Designing a minibinder for an ApeI dehydratase-like protein

How can a small helical protein grip a surface that mixes greasy side chains with exposed backbone? It must cover the nonpolar patches closely while giving hydrogen-bond partners to the polar groups it shields from water. That is the problem at this site, where helices, strands and loops meet on an ApeI dehydratase-like domain-containing protein from Gilvimarinus.

Target sequence: MIALPPSIEYLDVSHERLLCEFDLQADHPCFSGHFDDLPVLAGVVQIAWVYQLARRHFNGSLIFSGLKSNKFQQLVRPPVRLRLQLDYQAEKGLIKFTYQSARGVTAKGAIAVQRHSVD

Starting binder, 65 residues in three helices: MRERVRRFFEEFRPLAVELFRFYYEEEGRLSREEALRKAAQNFGVPAEVNPELYKIYLEFIREVI

This is the structural model for those sequences.
Amino acid sequence: MIALPPSIEYLDVSHERLLCEFDLQADHPCFSGHFDDLPVLAGVVQIAWVYQLARRHFNGSLIFSGLKSNKFQQLVRPPVRLRLQLDYQAEKGLIKFTYQSARGVTAKGAIAVQRHSVD
Amino acid sequence: MRERVRRFFEEFRPLAVELFRFYYEEEGRLSREEALRKAAQNFGVPAEVNPELYKIYLEFIREVI
């Protein structure tokens, strides 16, 4: 499992919204899937981080159940500072996400989640 | 090099299956090949940026669907 960025700065945290920022350097394990000299942050990493943060900050029982929309508007290359906004719509089972860099919005989308039954 | 890319792919194998299923079955009514292309782009980069890496991820996704 690819680790979250090491020094996440949380700007706003509630039960339905998360706003955070973090830096990525080229040596982060999230770039291990590339073998050229210009690594790019993969979409699957961005989606996985949305899910991991949602479990950490909204509800630890959430289960990923699909991708509802996904638009990668700019390639993200290290070194970079990203801002990530999550909006959890619990009644719809959706988490909307927006990634931004100094160059503007780099990705937007939504994932579907379900609550796992309490065992 | 290819071994490193395989290890990265294996970390996200369940998401590869879900992405292919999503594109093929739910959004856009894409052909099988178009759904594979979209799933592969989520692992790497657009084919026009790094065609060799793109083809490797396309091959890996075919193996698991």
């Amino acid at each position: 499992m690819i680790a979250l960025p090491p020094s996440i700065e949380y700007l706003d945290v509630s039960h339905e919204r998360l706003l955070c920022e973090f830096d990525l350097q080229a040596d982060h394990p999230c770039f291990s899937g590339h073998f050229d000299d210009l690594p790019v942050l993969a979409g699957v990493v961005q989606i996985a981080w949305v899910y991991q943060l949602a479990r950490r900050h909204f509800n630890g029982s959430l289960i990923f159940s699909g991708l509802k929309s996904n638009k990668f508007q700019q390639l993200v290359r290290p070194p970079v500072r990203l801002r990530l906004q999550l909006d959890y719509q619990a009644e719809k089972g959706l988490i909307k996400f927006t990634y931004q860099s100094a160059r503007g919005v780099t990705a937007k989308g939504a994932i579907a989640v379900q609550r796992h039954s309490v065992d | 090099m290819r071994e490193r890319v395989r290890r990265f792919f294996e970390e996200f194998r369940p998401l590869a299956v879900e992405l292919f299923r999503f594109y093929y079955e739910e959004e856009g009514r894409l052909s099988r090949e178009e759904a594979l292309r979209k799933a592969a782009q989520n692992f790497g980069v657009p084919a026009e940026v790094n065609p060799e890496l793109y083809k490797i991820y396309l091959e890996f996704i075919r193996e698991v669907i």

Every structure and binding effect described here is computed, and none is measured. Each trial makes substitutions in the parent sequence, the best design so far, and is compared with it. Residues belong to the binder unless assigned to the target.

1. Is predicted binding diminished by p.Glu11Arg with p.Phe22Trp? Yes, greatly, and the parent stays. In the parent's first helix, Glu11 hydrogen-bonds to the backbone of target Met1, and Phe22 lies against target Leu67 and Lys68. The variant reverses one charge and enlarges one ring, but it has no reliable docked structure to show why it suffers.

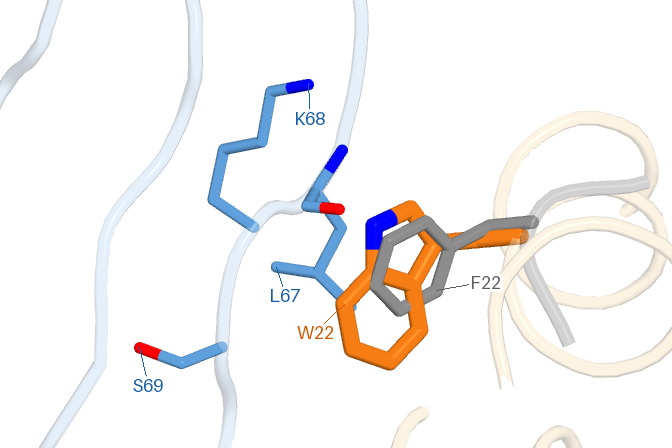
The p.Phe22Trp variant is laid onto the parent's pose near target Leu67, Lys68 and Ser69, with the old side chain gray, the new one orange and target residues blue. Here and below, any dashes link polar atoms that lie close in one sampled model; some don't hold up in repeat predictions, and the text doesn't count them.

2. Do p.Phe22Glu, p.Tyr23Ser, p.Phe43Val and p.Pro46Val improve, impair or maintain binding? They likely impair it severely and are dropped. No dependable pose emerges. Three aromatic rings disappear, including Phe22 and the second helix's Phe43, which covers target Val44; the loop also loses the proline that meets target Leu75. Lost nonpolar surface is a plausible cause.

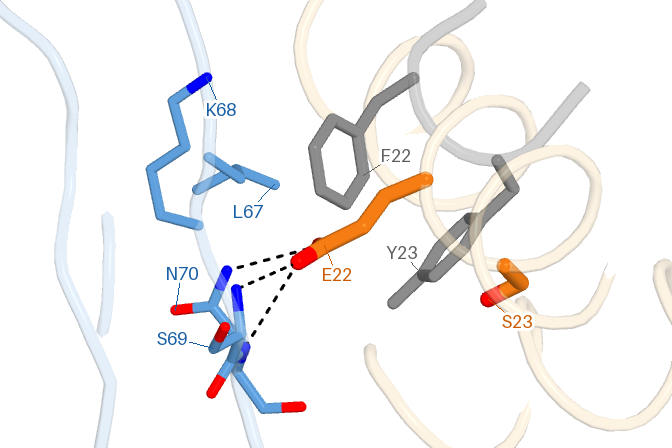
Substitutions p.Phe22Glu and p.Tyr23Ser appear with target Leu67, Lys68, Ser69 and Asn70.

3. Do p.Glu18Ala, p.Phe22Trp, p.Ala39Val and p.Gly44Ala make a better binder than the parent? Yes, it is predicted to be better and becomes the parent. Trp22 spans target Ser65 through Lys68 and hydrogen-bonds to the backbone of target Leu67, which phenylalanine's ring cannot do. Ala18 keeps the contact with target Phe64 without placing a charge beside it. Val39 and Ala44 contribute little directly, while Phe43 gains a backbone hydrogen bond to target His34. Tryptophan is an attractive explanation, though its effect is not isolated.

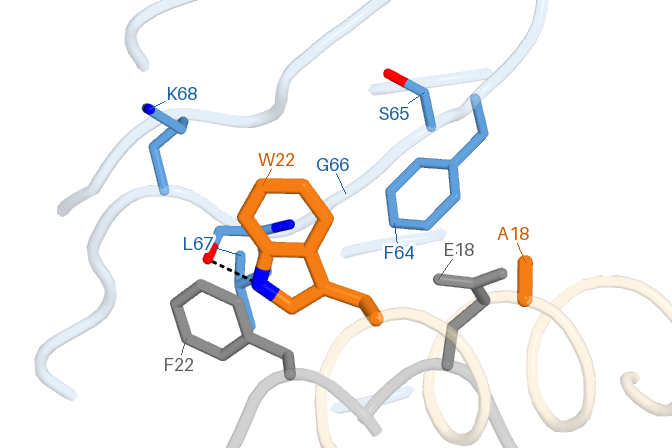
Substitutions p.Phe22Trp and p.Glu18Ala appear with target Phe64 through Lys68.

4. What is the binding consequence of p.Arg4Ala with p.Ala44Lys? Predicted binding is sharply reduced, so neither is kept. Arg4, in the first helix, hydrogen-bonds to the backbones of target Ser32 and His34 and forms a salt bridge with target Asp36. Alanine loses all of this, the likeliest source of the damage. Lys44, like the alanine before it, only grazes target His34.

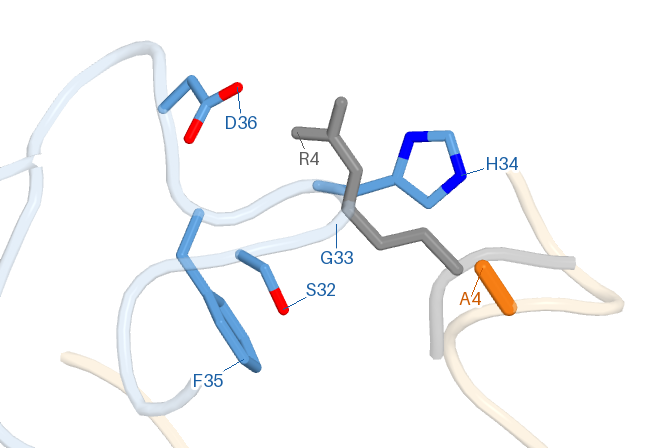
Substitution p.Arg4Ala appears with target Ser32 through Asp36.

5. Does the p.Phe12Leu, p.Asn42Leu variant show diminished binding? No, predicted binding is enhanced, and this is the new parent. In the second helix, Leu42 retains asparagine's backbone hydrogen bonds to target Gly43 and Val44, and adds packing against target Val44, Ile47, Leu67 and Phe72. Those greasy neighbours should suit leucine better than an amide. Leu12 keeps target Ile2 but gives up target Val44, Val45 and Ala48, so the gain probably comes from position 42.

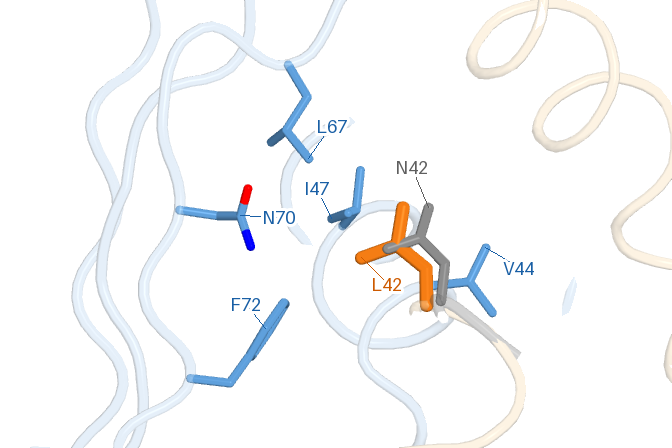
Substitution p.Asn42Leu appears with target Val44, Ile47, Leu67, Asn70 and Phe72.

6. Would p.Ser31Pro with p.Gln41Glu improve, impair or maintain binding? The pair likely maintains it and is not carried forward. Neither loop position 31 nor helical position 41 touches the target steadily, before or after. Val49 picks up target Leu38, to no evident benefit.

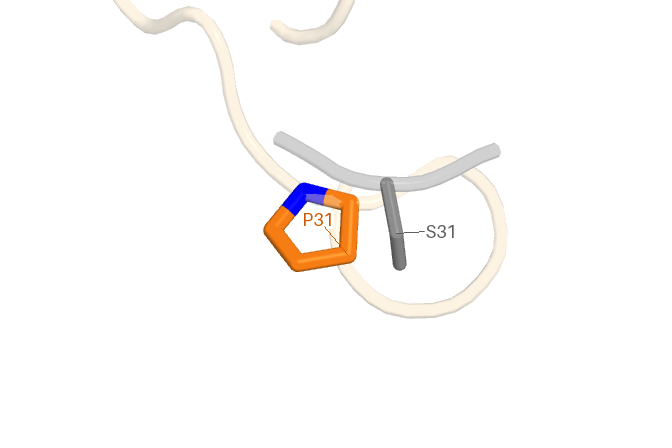
Substitution p.Ser31Pro appears with no target residue close enough to draw.

7. Is the version with p.Leu19Ile and p.Gly28Pro a better binder than its parent? Yes, it is modelled as better and replaces the parent. Ile19, in the first helix, holds target Phe64 but loses target Leu67. Pro28 makes no steady contact, though it may stiffen its loop. Elsewhere Met1, Phe8 and Leu15 gain target His34, Ala42 and Ile47 respectively, while other contacts lapse. The contacts do not clearly explain the improvement.

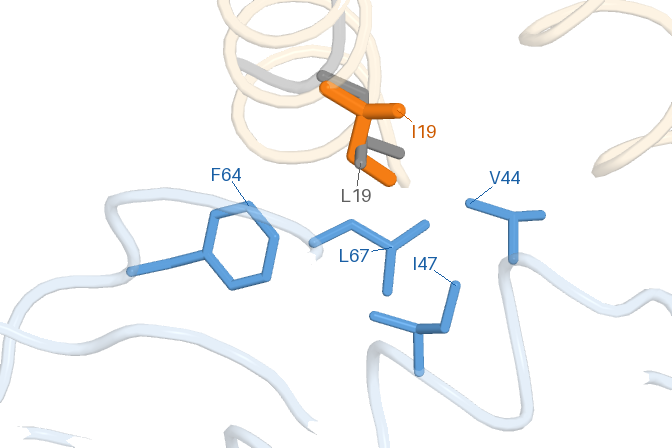
Substitution p.Leu19Ile appears with target Val44, Ile47, Phe64 and Leu67.

8. How do p.Phe8Trp and p.Val49Ile affect binding? Computed binding is much reduced, and both are discarded. Phe8 sits among target Ile2, Cys30, Gly33, Ala42 and Val45. Trp8 keeps these and adds target Ser32, while Ile49 settles against target Leu75. However, Met1 loses target His34, Leu42 loses target Gly43 and Glu52 loses target Phe35. The larger ring may overfill its pocket and shift the binder.

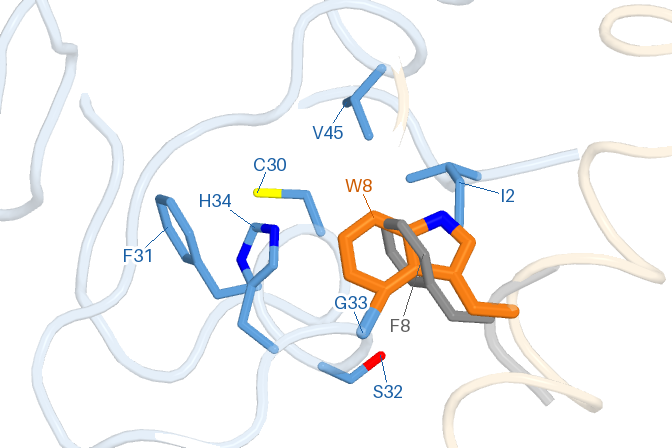
Substitution p.Phe8Trp appears with target Ile2, Cys30 through His34, and Val45.

9. Is binding diminished by p.Ile19Met, p.Phe43Tyr, p.Ala44Ser and p.Asn50Val? Yes, drastically in the prediction, so the parent stands. The variant cannot be placed with confidence. In the parent, Ile19 meets target Phe64 and Phe43 meets target Val44, whereas positions 44 and 50 are peripheral. A new hydroxyl at 43 could be costly beside valine, but the cause is unresolved.

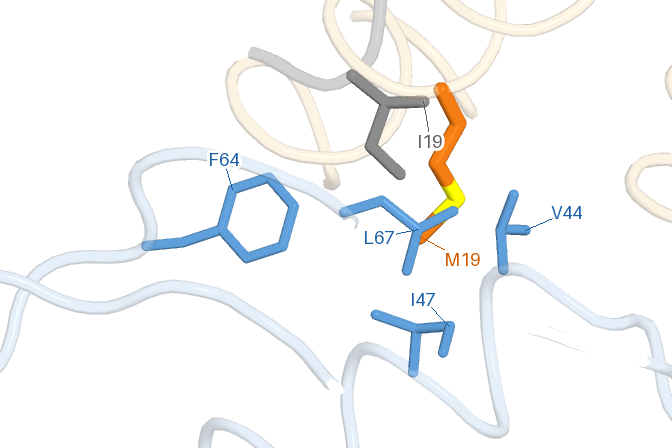
Substitution p.Ile19Met appears with target Val44, Ile47, Phe64 and Leu67.

10. Are p.Leu15Val, p.Trp22His, p.Glu52Val and p.Leu53His expected to improve, impair or maintain binding? They likely maintain it and are not adopted. Val15 loses target Val44 and Ile47, and His22 retains only target Gly66. In the third helix, Val52 slackens its contact with target Phe35, but His53 keeps target His34 and Phe35 and adds a hydrogen bond to the backbone of target Gly33. Leu12 regains target Val44 and Val45. Gains may offset losses, and Trp22 is evidently not indispensable.

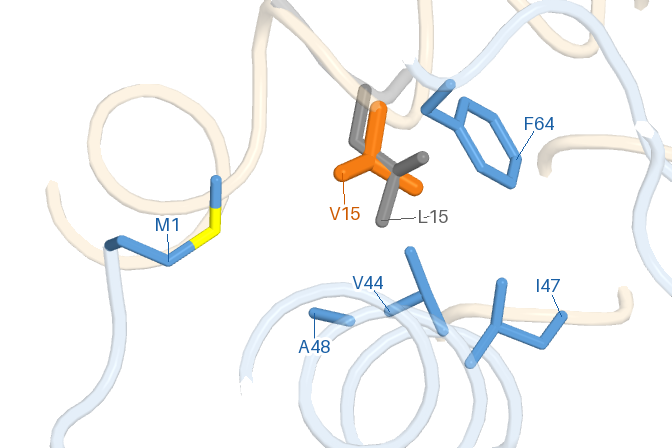
Substitution p.Leu15Val appears with target Met1, Val44, Ile47, Ala48 and Phe64.

11. Does p.Glu11Arg with p.Asn50Asp give a better binder? No, the two designs are predicted to be on par, and the parent remains. Arg11 loses glutamate's side-chain hydrogen bond to target Met1 but keeps the backbone bond and the packing on target Ile2. Asp50 moves closer to target Phe35 and Leu38. Both substitutions of trial 1 have now been tolerated separately, so that result may reflect their pairing or the earlier parent.

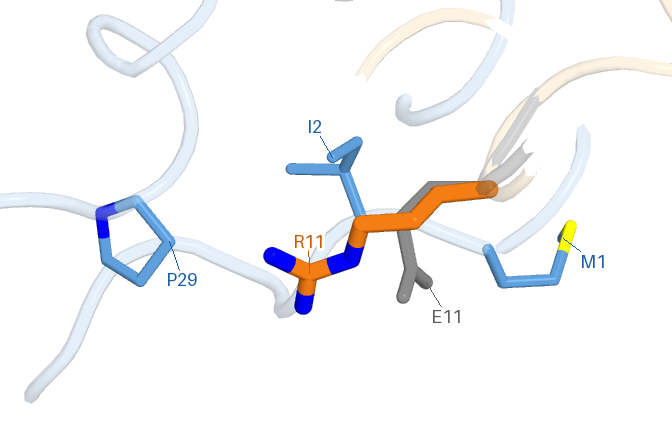
Substitution p.Glu11Arg appears with target Met1, Ile2 and Pro29.

12. What follows for binding from p.Glu11Val, p.Ile19Asp, p.Val45Met and p.Asn50Trp? A steep predicted reduction, and none is retained. No trustworthy complex forms. Aspartate puts a charge where Ile19 meets target Phe64, a plausible penalty. The set also removes Glu11's side-chain bond and enlarges two loop residues, including Val45, which rests on target Val40.

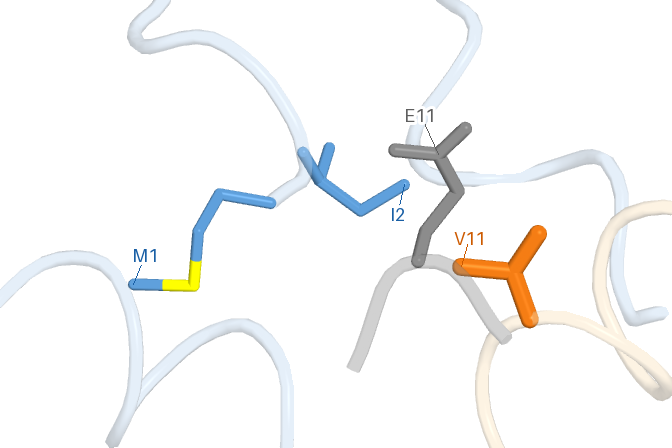
The p.Glu11Val variant is laid onto the parent's pose beside target Met1 and Ile2.

13. Is binding diminished with p.Leu15Met and p.Tyr23Arg? Yes, it is predicted to be weaker, and the parent is kept. Met15 preserves leucine's contacts and reaches target Tyr51. Arg23 hydrogen-bonds to target Asn70 and the backbone of target Leu67, which tyrosine only brushes. Meanwhile Met1, Phe8 and Leu42 each lose a contact. The contacts leave the decline unexplained, though immobilising two flexible side chains may cost more than it returns.

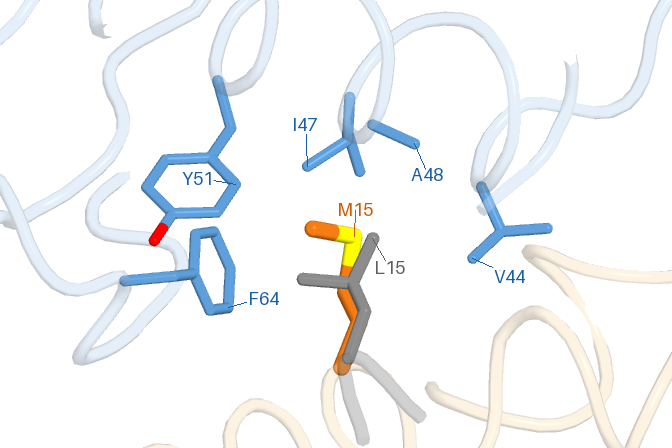
Substitution p.Leu15Met appears with target Val44, Ile47, Ala48, Tyr51 and Phe64.

14. Will p.Leu15Asp, p.Tyr23Gln, p.Leu53Phe and p.Tyr57Arg improve, impair or maintain binding? They likely impair it heavily and are set aside. The variant's placement is uncertain. Leu15 faces target Val44, Ile47, Ala48 and Phe64, poor company for a carboxylate. The set also replaces Tyr57, which hydrogen-bonds to the backbone of target Gly33, so blame cannot be assigned singly.

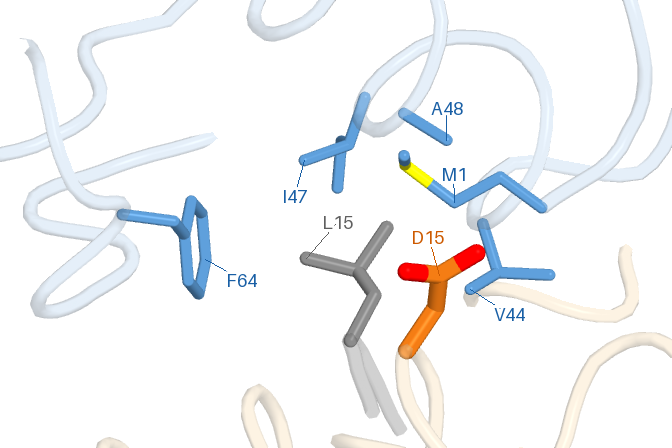
Substitution p.Leu15Asp appears with target Met1, Val44, Ile47, Ala48 and Phe64.

15. Is a binder carrying p.Arg4Tyr, p.Phe8Leu, p.Glu11Arg and p.Ile19Phe better than the parent? No, it is computed to be far poorer and is dropped. It yields no convincing pose. Tyrosine cannot reproduce Arg4's salt bridge, leucine may underfill the pocket around Phe8, and phenylalanine may crowd target Phe64. Arg11, tolerated in trial 11, is a weaker suspect.

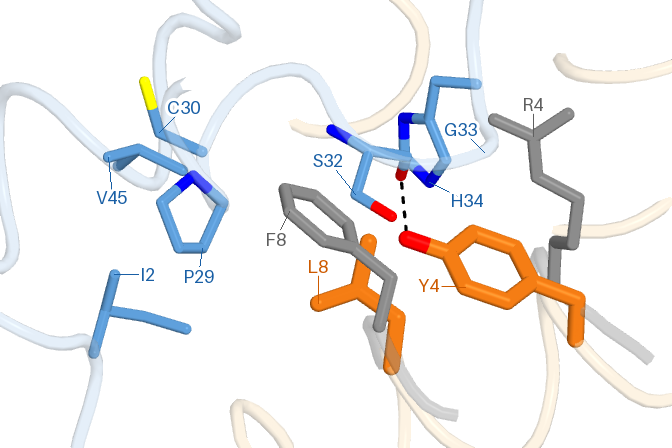
Substitutions p.Phe8Leu and p.Arg4Tyr appear with target Ile2, Pro29, Cys30, Ser32, Gly33, His34 and Val45.

16. What do p.Glu11Tyr, p.Leu15Val, p.Ile19Trp and p.Leu42Met do to binding? Modelled binding is greatly reduced, leaving the parent in place. Without a credible pose, new contacts are unknown. Val15 is tolerated in trial 10, so suspicion falls on the bulky rings at 11 and 19, or on disturbed packing between position 42 and target Val44, Ile47 and Phe72.

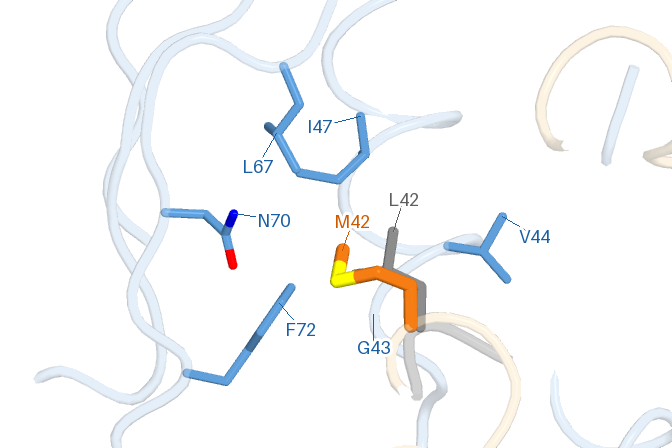
Substitution p.Leu42Met appears with target Gly43, Val44, Ile47, Leu67, Asn70 and Phe72.

The best design overall comes from trial 7 and carries p.Phe12Leu, p.Glu18Ala, p.Leu19Ile, p.Phe22Trp, p.Gly28Pro, p.Ala39Val, p.Asn42Leu and p.Gly44Ala. It is predicted to bind far better than the starting design, with a confidently modelled interface.

Final binder: MRERVRRFFEELRPLAVAIFRWYYEEEPRLSREEALRKVAQLFAVPAEVNPELYKIYLEFIREVI

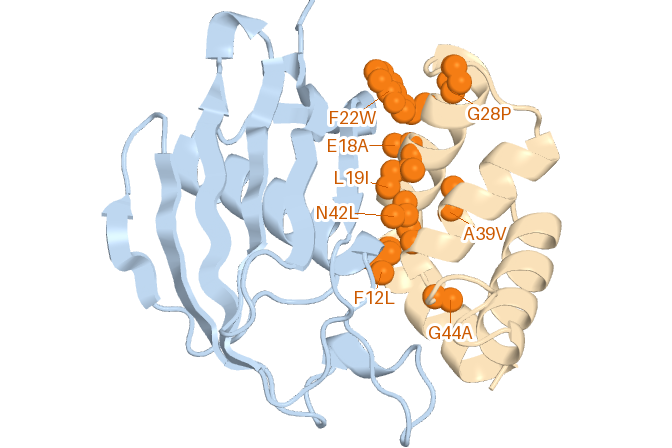
The whole final complex shows the target in pale blue, the binder in pale orange and side chains that differ from the start as orange spheres.

What does this target want from a binder? The predictions favor medium-sized aliphatic side chains at 15, 19 and 42, covering the patch around target Val44, Ile47, Phe64 and Phe72. They favor phenylalanine in the pocket at 8 and beside target Val44 at 43, and a ring at 22, where tryptophan both packs and hydrogen-bonds along the target strand. Around the target's Ser32 to Asp36 stretch, they favor arginine at 4, packing from 53 and a backbone-directed hydrogen bond from Tyr57.

Because substitutions come in groups, the cautions are inferences. The predictions disfavor losing Arg4, resizing Phe8, putting acids at 15 or 19, and adding a bulky ring at 19. Extra contacts alone do not ensure better predicted binding.